The surface this nanobody covered on its target, a DUF5329 family protein from a Gammaproteobacteria bacterium, had two parts: a helical stretch rich in charged and aromatic side chains, and a neighbouring loop displaying a leucine and a phenylalanine. The structures and binding effects described here were all computed, so they are plausible estimates rather than measurements.

Target sequence: MIPKLLFVLLLGISTPAYASNQLDLQIQQLLNLVSESNCSFVRNGKTHSSRESVKHINRKYAHYEKDIDSIDSFIELTATKSLFTGKQYLVHCDDQVMPSAEWMHRKVTELGRQS

Starting nanobody: EVQLVESGGGLVQPGGSLRLSCAASGRTSSMLAMAWFRQAPGQEREFVAGIDFIVGSTLYADSVRGRFTNSRDNSKNTLYLQMNSLRAEDTAVYYCAALVKVPGGRGILASQYKYWGQGTLVTVSS

Predicted structure:
């Protein structure tokens, strides 16, 4: 009873700084999962390592940082599709291929269950 | 907020070359990409070539691939279009355009571009 009431009160006074810190944590956890994956990443038909893909994502993150206010906007702006062609980025893991955005959203969901 | 000024158009014979320039000024840090479009009389603007500023990749329309080269000088905020082996069908007004937000569709669509130059005329004729 008392712990639940205190928890509700703390949530009611959350600040923008608290929300921003949580987003930064999610982004770093997601990038670590990309970096540690044994997956290949495909952009415009060209295959890239996980290390190259983290570098690519970080270049976009640095450019779009002021426009990123959620994990959804992070994925959309850095890891979803090519700017001109609109071709979705793909991830190849083991025998499976899926859109990069879908793979990343699954990882975000997995991180939320572990936290 | 972003101003674009094209130059380098002119009259050239078939098989000749021209180099177009587009100088960007103002809030250039907001640009995601720059592109060249062209418009012949009675036609809509069509994508010619573009540079994605974040990853440095370039896309060319099939009609100009292998003949045109798009490049950028970051120190001068200038986009260049080197046009070689020019043909009569390349005759058009060439526009420089800046993309400032992620497009809902494809970045080859003129409707996705907020900022445009005034255009420079290229005429390929004997």
């Amino acid at each position: 009873m008392i712990p639940k009431l205190l928890f509700v009160l703390l949530l009611g006074i959350s600040t923008p700084a608290y929300a921003s810190n949580q987003l930064d944590l999610q982004i770093q956890q997601l990038l670590n999962l990309v970096s540690e994956s044994n997956c290949s990443f495909v952009r415009n038909g060209k295959t890239h390592s996980s290390r190259e893909s983290v570098k690519h994502i970080n270049r976009k993150y640095a450019h779009y940082e002021k426009d990123i206010d959620s994990i959804d906007s992070f994925i959309e702006l850095t890891a979803t599709k090519s700017l001109f062609t609109g071709k979705q980025y793909l991830v190849h893991c083991d025998d499976q291929v899926m859109p990069s955005a879908e793979w990343m959203h699954r990882k975000v969901t997995e991180l939320g269950r572990q936290s | 907020e972003v101003q674009l000024v094209e130059s380098g158009g002119g009259l050239v014979q078939p098989g000749g070359s021209l180099r177009l320039s587009c100088a960007a000024s103002g809030r250039t840090s907001s640009m995601l990409a720059m592109a060249w479009f062209r418009q012949a009389p009675g036609q809509e603007r069509e994508f010619v070539a573009g540079i994605d500023f974040i990853v440095g990749s370039t896309l060319y329309a099939d009609s100009v691939r292998g003949r045109f080269t798009n490049s950028r000088d970051n120190s001068k905020n200038t986009l260049y279009l080197q046009m070689n082996s020019l043909r009569a069908e390349d005759t058009a007004v060439y526009y420089c355009a800046a993309l400032v937000k992620v497009p809902g569709g494809r970045g080859i669509l003129a409707s996705q571009y907020k900022y445009w130059g005034q255009g420079t005329l290229v005429t390929v004729s004997s």

Each step changed the best binder so far, which I'll call the template. The first was A33F in CDR1, where the alanine rested against the target's F84. The modelled interaction became much weaker, and no reliable pose emerged. A second aromatic ring probably crowded the space that F84 occupied.

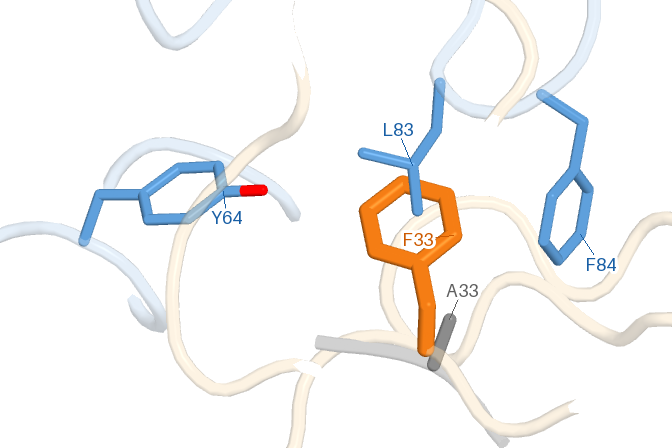
A33F overlaid on the template's pose, with the old side chain gray, the new one orange, and target Y64, L83 and F84 blue. Only one of the repeated predictions is pictured each time, with dashes for its possible hydrogen bonds; the text follows the consensus of the predictions, so the two can differ.

Next came M31N, at a CDR1 methionine that only grazed the target's H63. Predicted binding fell sharply, leaving the nanobody's placement uncertain. So light a contact did not explain a loss that large.

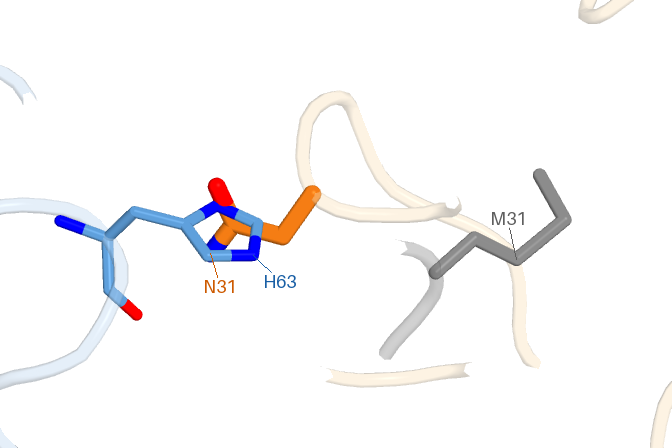
M31N overlaid on the template's pose, beside target H63.

The third step combined L99P, G107L and Y113L in CDR3. L99 had leaned on target L83, G107 had made backbone hydrogen bonds with target L83 and F84, and Y113 had brushed F84. The modelled interaction got stronger, and this became the template. L107 kept the backbone bonds and added side-chain packing against both residues, while P99 and L113 made no steady contact. Elsewhere, binder K101 gained a salt bridge to target D67, V102 traded target L77 for D67, R106 reached target G86, and P103 left L83. Covering the greasy loop with leucine plausibly helped, though this step alone could not separate the three changes.

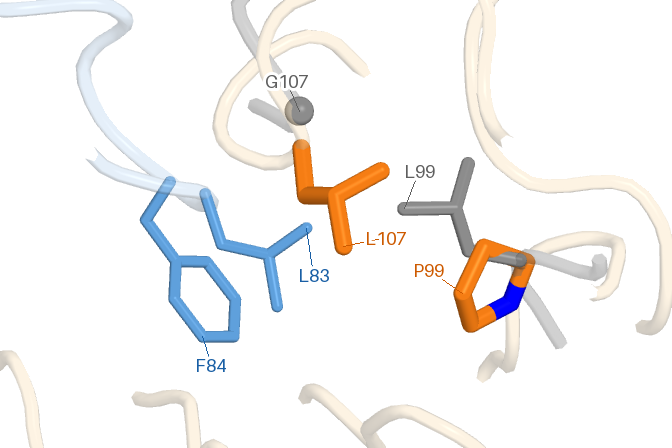
G107L and L99P with target L83 and F84.

I54Q altered a CDR2 isoleucine that lay against R59, K60 and H63 on the target's helix. The result was a far weaker modelled interaction, without a dependable pose. Arginine and lysine have long hydrocarbon stems beneath their charges, and these probably suited isoleucine better than a polar amide.

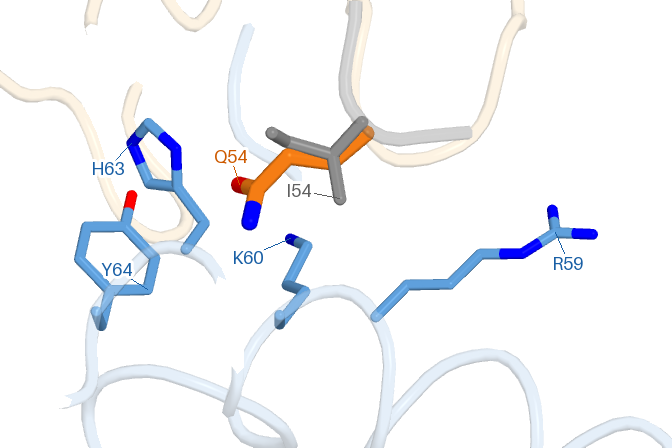
I54Q overlaid on the template's pose, with target R59, K60, H63 and Y64.

L107W put tryptophan in place of the CDR3 leucine that gripped target L83 and F84 through both backbone and side chain. Predicted binding weakened greatly, and the complex was no longer well defined. The double ring was presumably too bulky to let the backbones pair.

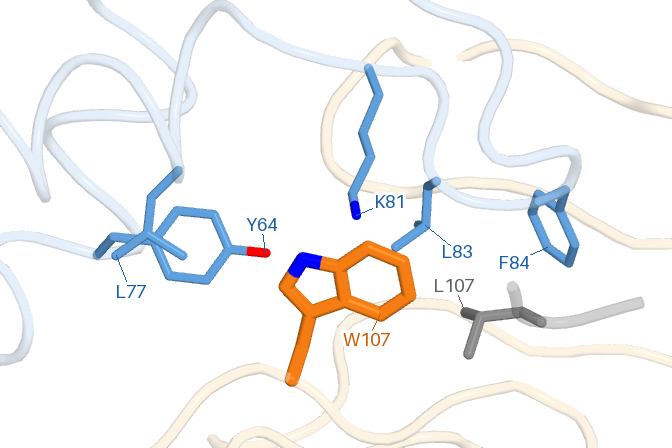
L107W overlaid on the template's pose, among target Y64, L77, K81, L83 and F84.

Back in CDR1, L32A shortened a leucine that pressed on target H63 and L83. This strengthened the modelled interaction and was carried forward. Alanine only skimmed H63, Y64 and L83, but binder I54 now reached target Y64, V55 met target K60, and K101 gained a backbone hydrogen bond to Y64. Binder D52 lost its contact with L83. Removing bulk may have let the neighbouring loops settle closer to the helix.

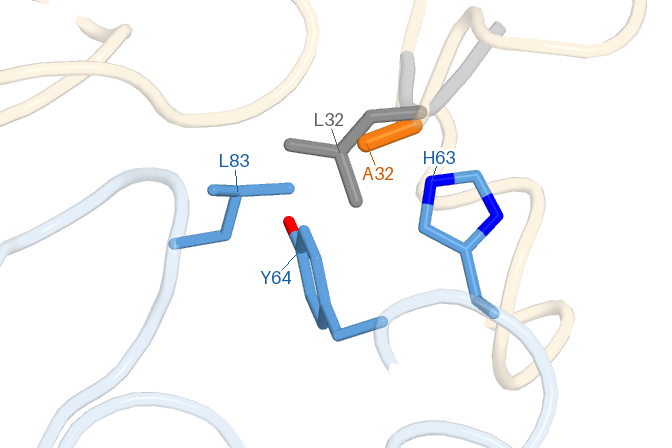
L32A with target H63, Y64 and L83.

L107G then restored the original glycine, removing the side chain that covered target L83 and F84. The modelled interaction was much weaker, with no trustworthy pose. Since glycine can make the same backbone bonds, the leucine's packing, or its restraint on the loop, seemed to matter in this template.

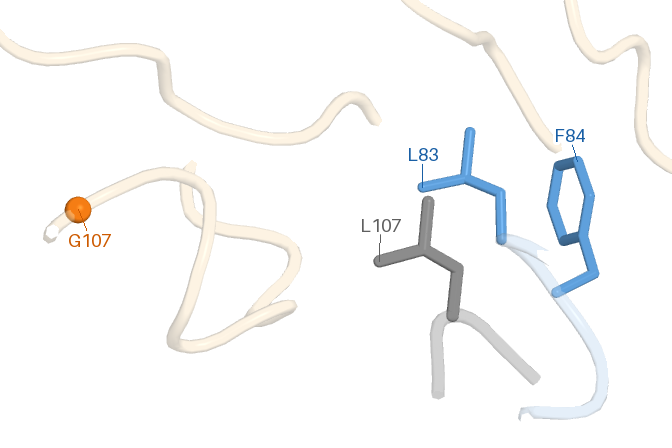
L107G overlaid on the template's pose, beside target L83 and F84.

I54T revisited the CDR2 isoleucine, which by now touched target R59, K60, H63 and Y64. Predicted binding dropped steeply, and the binder could not be placed with confidence. Threonine branches as isoleucine does but is smaller and polar, so branching alone was apparently not enough.

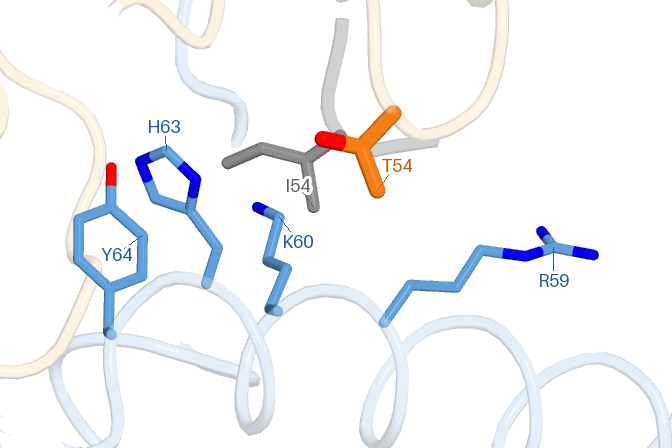
I54T overlaid on the template's pose, with target R59, K60, H63 and Y64.

S29D introduced a negative charge at a CDR1 serine in marginal contact with target H63. The modelled interaction weakened severely and the pose became doubtful. The contacts offered no clear reason.

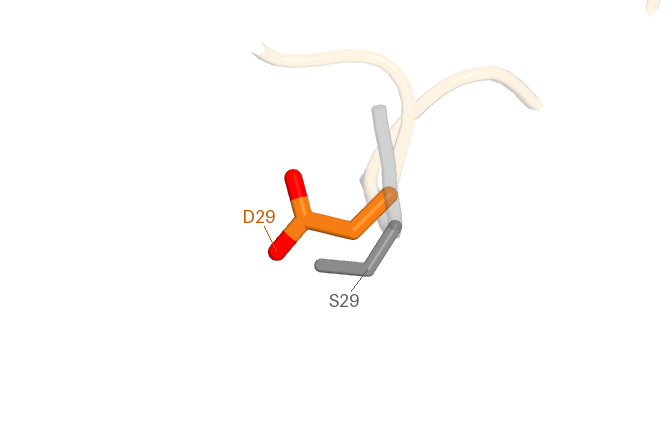
S29D, with no target residue near enough to draw.

In CDR2, L59Y replaced a leucine that sat against target F84. A much weaker predicted interaction followed, with no convincing arrangement of the two proteins. Tyrosine is longer, flatter and polar at its tip, and it likely fitted poorly beside that ring.

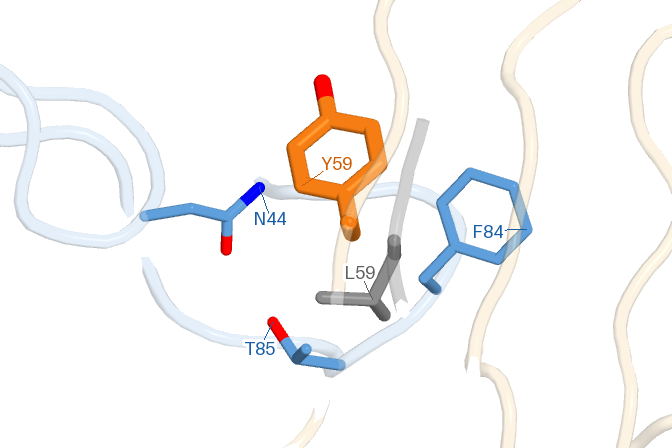
L59Y with target N44, F84 and T85.

I108N changed a CDR3 residue that both lay against target F84 and hydrogen-bonded to it, backbone to backbone. Modelled binding came out far weaker, and no firm pose remained. Asparagine could in principle keep the backbone bond, which pointed to lost hydrophobic cover as the likely cause.

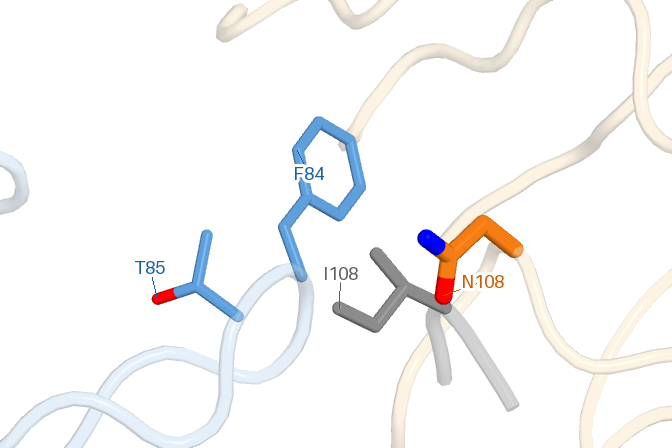
I108N with target F84 and T85.

A32S, I54V and P103I arrived together, one in each CDR. On the target, A32 had lightly touched H63, Y64 and L83, I54 had rested on the helix, and P103 was again against L83. The modelled interaction got much weaker, leaving no reliable contacts to inspect. Trimming I54 was a reasonable suspect given the earlier steps there, but either companion could have contributed.

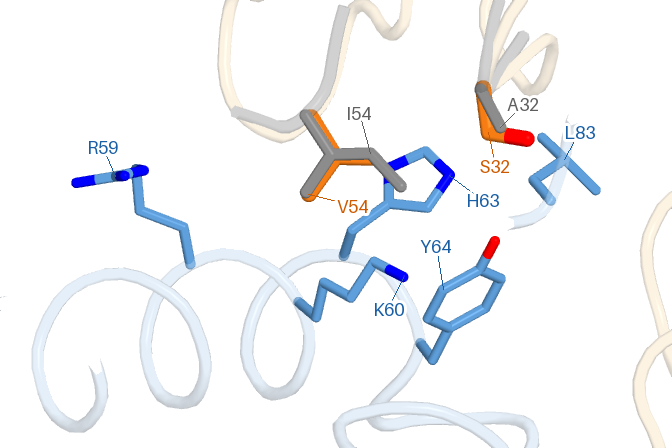
I54V and A32S with target R59, K60, H63, Y64 and L83.

Another step joined G50Q and L59V in CDR2 with I108T in CDR3. All three original residues bordered target F84, the glycine only faintly. Together the changes greatly weakened predicted binding and left the pose unresolved. Adding bulk at one spot while removing it at two others may have spoiled the fit around the ring, though no single change could be blamed.

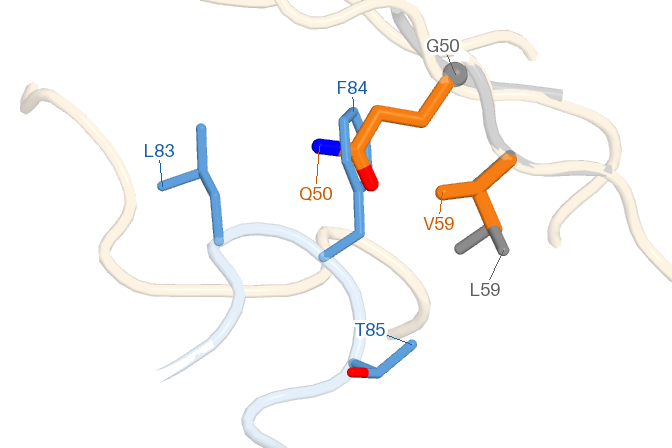
L59V and G50Q overlaid on the template's pose, with target L83, F84 and T85.

V102Y enlarged a CDR3 valine nestled against target Y64 and D67. The modelled interaction turned far weaker, with no credible placement. There was probably too little room for a ring so close to the helix.

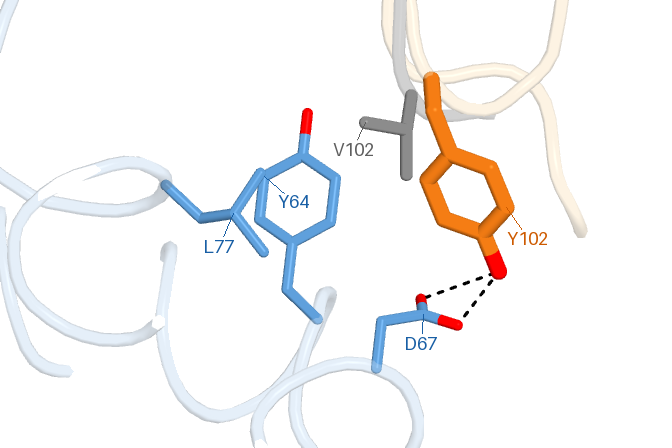
V102Y with target Y64, D67 and L77.

A32G, G50S and L107F were then tried as a set. A32 had skimmed target H63, Y64 and L83, G50 had grazed F84, and L107 had held L83 and F84. Predicted binding was much weaker and the pose uncertain. Phenylalanine may have crowded the loop, as suggested for tryptophan, but its effect was not isolated.

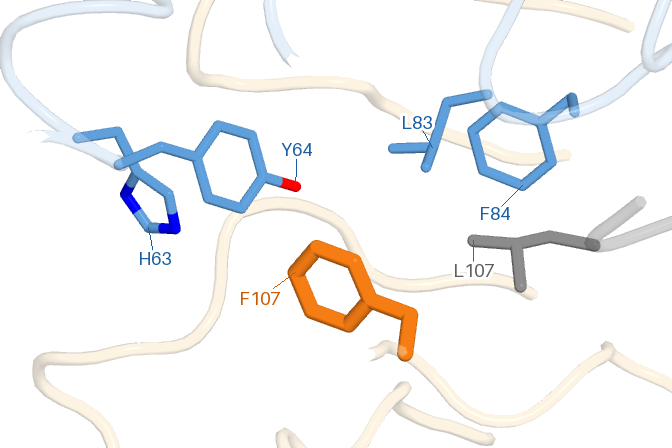
L107F overlaid on the template's pose, with target H63, Y64, L83 and F84.

R106P replaced a CDR3 arginine lying across target T85 and G86. The modelled interaction grew stronger, so the proline joined the template. It kept only the T85 contact. With no new contacts to explain the gain, one possibility was that proline stiffened the loop just ahead of the backbone bonds made by binder L107 and I108.

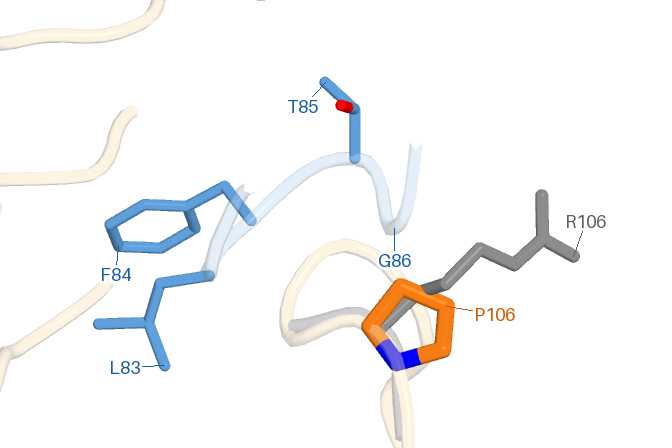
R106P with target L83, F84, T85 and G86.

A32G, this time alone, removed the CDR1 methyl group at the fringe of target H63, Y64 and L83. A stronger modelled interaction resulted, and the change was kept. Glycine merely brushed H63, and backbone hydrogen bonds from binder S30 to target H63 and from binder K101 to target Y64 disappeared. The contacts therefore did not explain the gain, although less bulk or a freer backbone might have. The result also suggested that G50S or L107F had spoiled the earlier set.

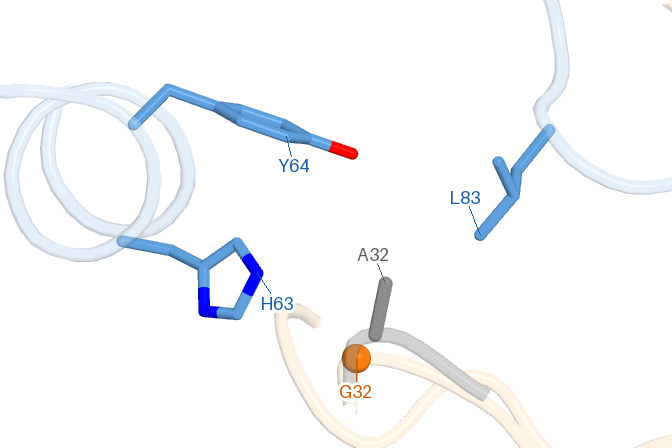
A32G with target H63, Y64 and L83.

That design was the best overall. It carried L32G, L99P, R106P, G107L and Y113L, and had a confidently predicted interface and a far stronger modelled interaction than the start.

Final nanobody: EVQLVESGGGLVQPGGSLRLSCAASGRTSSMGAMAWFRQAPGQEREFVAGIDFIVGSTLYADSVRGRFTNSRDNSKNTLYLQMNSLRAEDTAVYYCAAPVKVPGGPLILASQLKYWGQGTLVTVSS

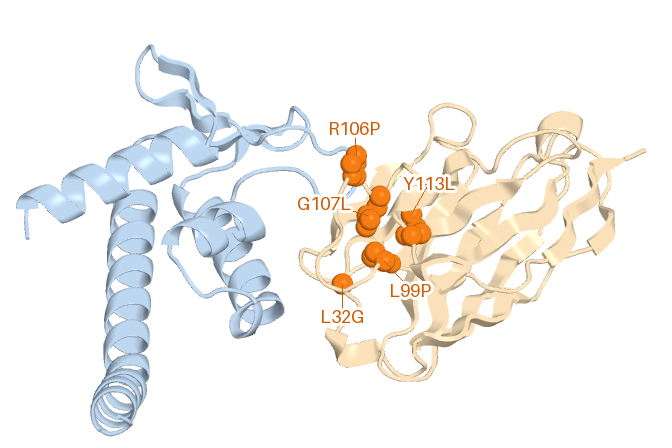
The final complex, with the target pale blue, the binder pale orange, and side chains that differ from the start as orange spheres.

The predictions favored a binder that surrounded the target's F84 with snug, nonpolar side chains: A33, A35, framework F47, L59, L107 and I108. Binder L107 and I108 also paired with the backbone of the target loop, while prolines at 103 and 106 rested on its L83 and T85. Against the target helix, the favored design used aliphatic I54, V55 and V102, plus K101 for a salt bridge to target D67. At binder position 32, smaller was better, down to glycine.

The binder changes to avoid, by these predictions, were aromatic rings at 33, 59, 102 or 107, glycine at 107, and polar residues at 54 or 108. Lightly touching CDR1 positions also called for care, since S29D and M31N each cost a great deal of modelled binding.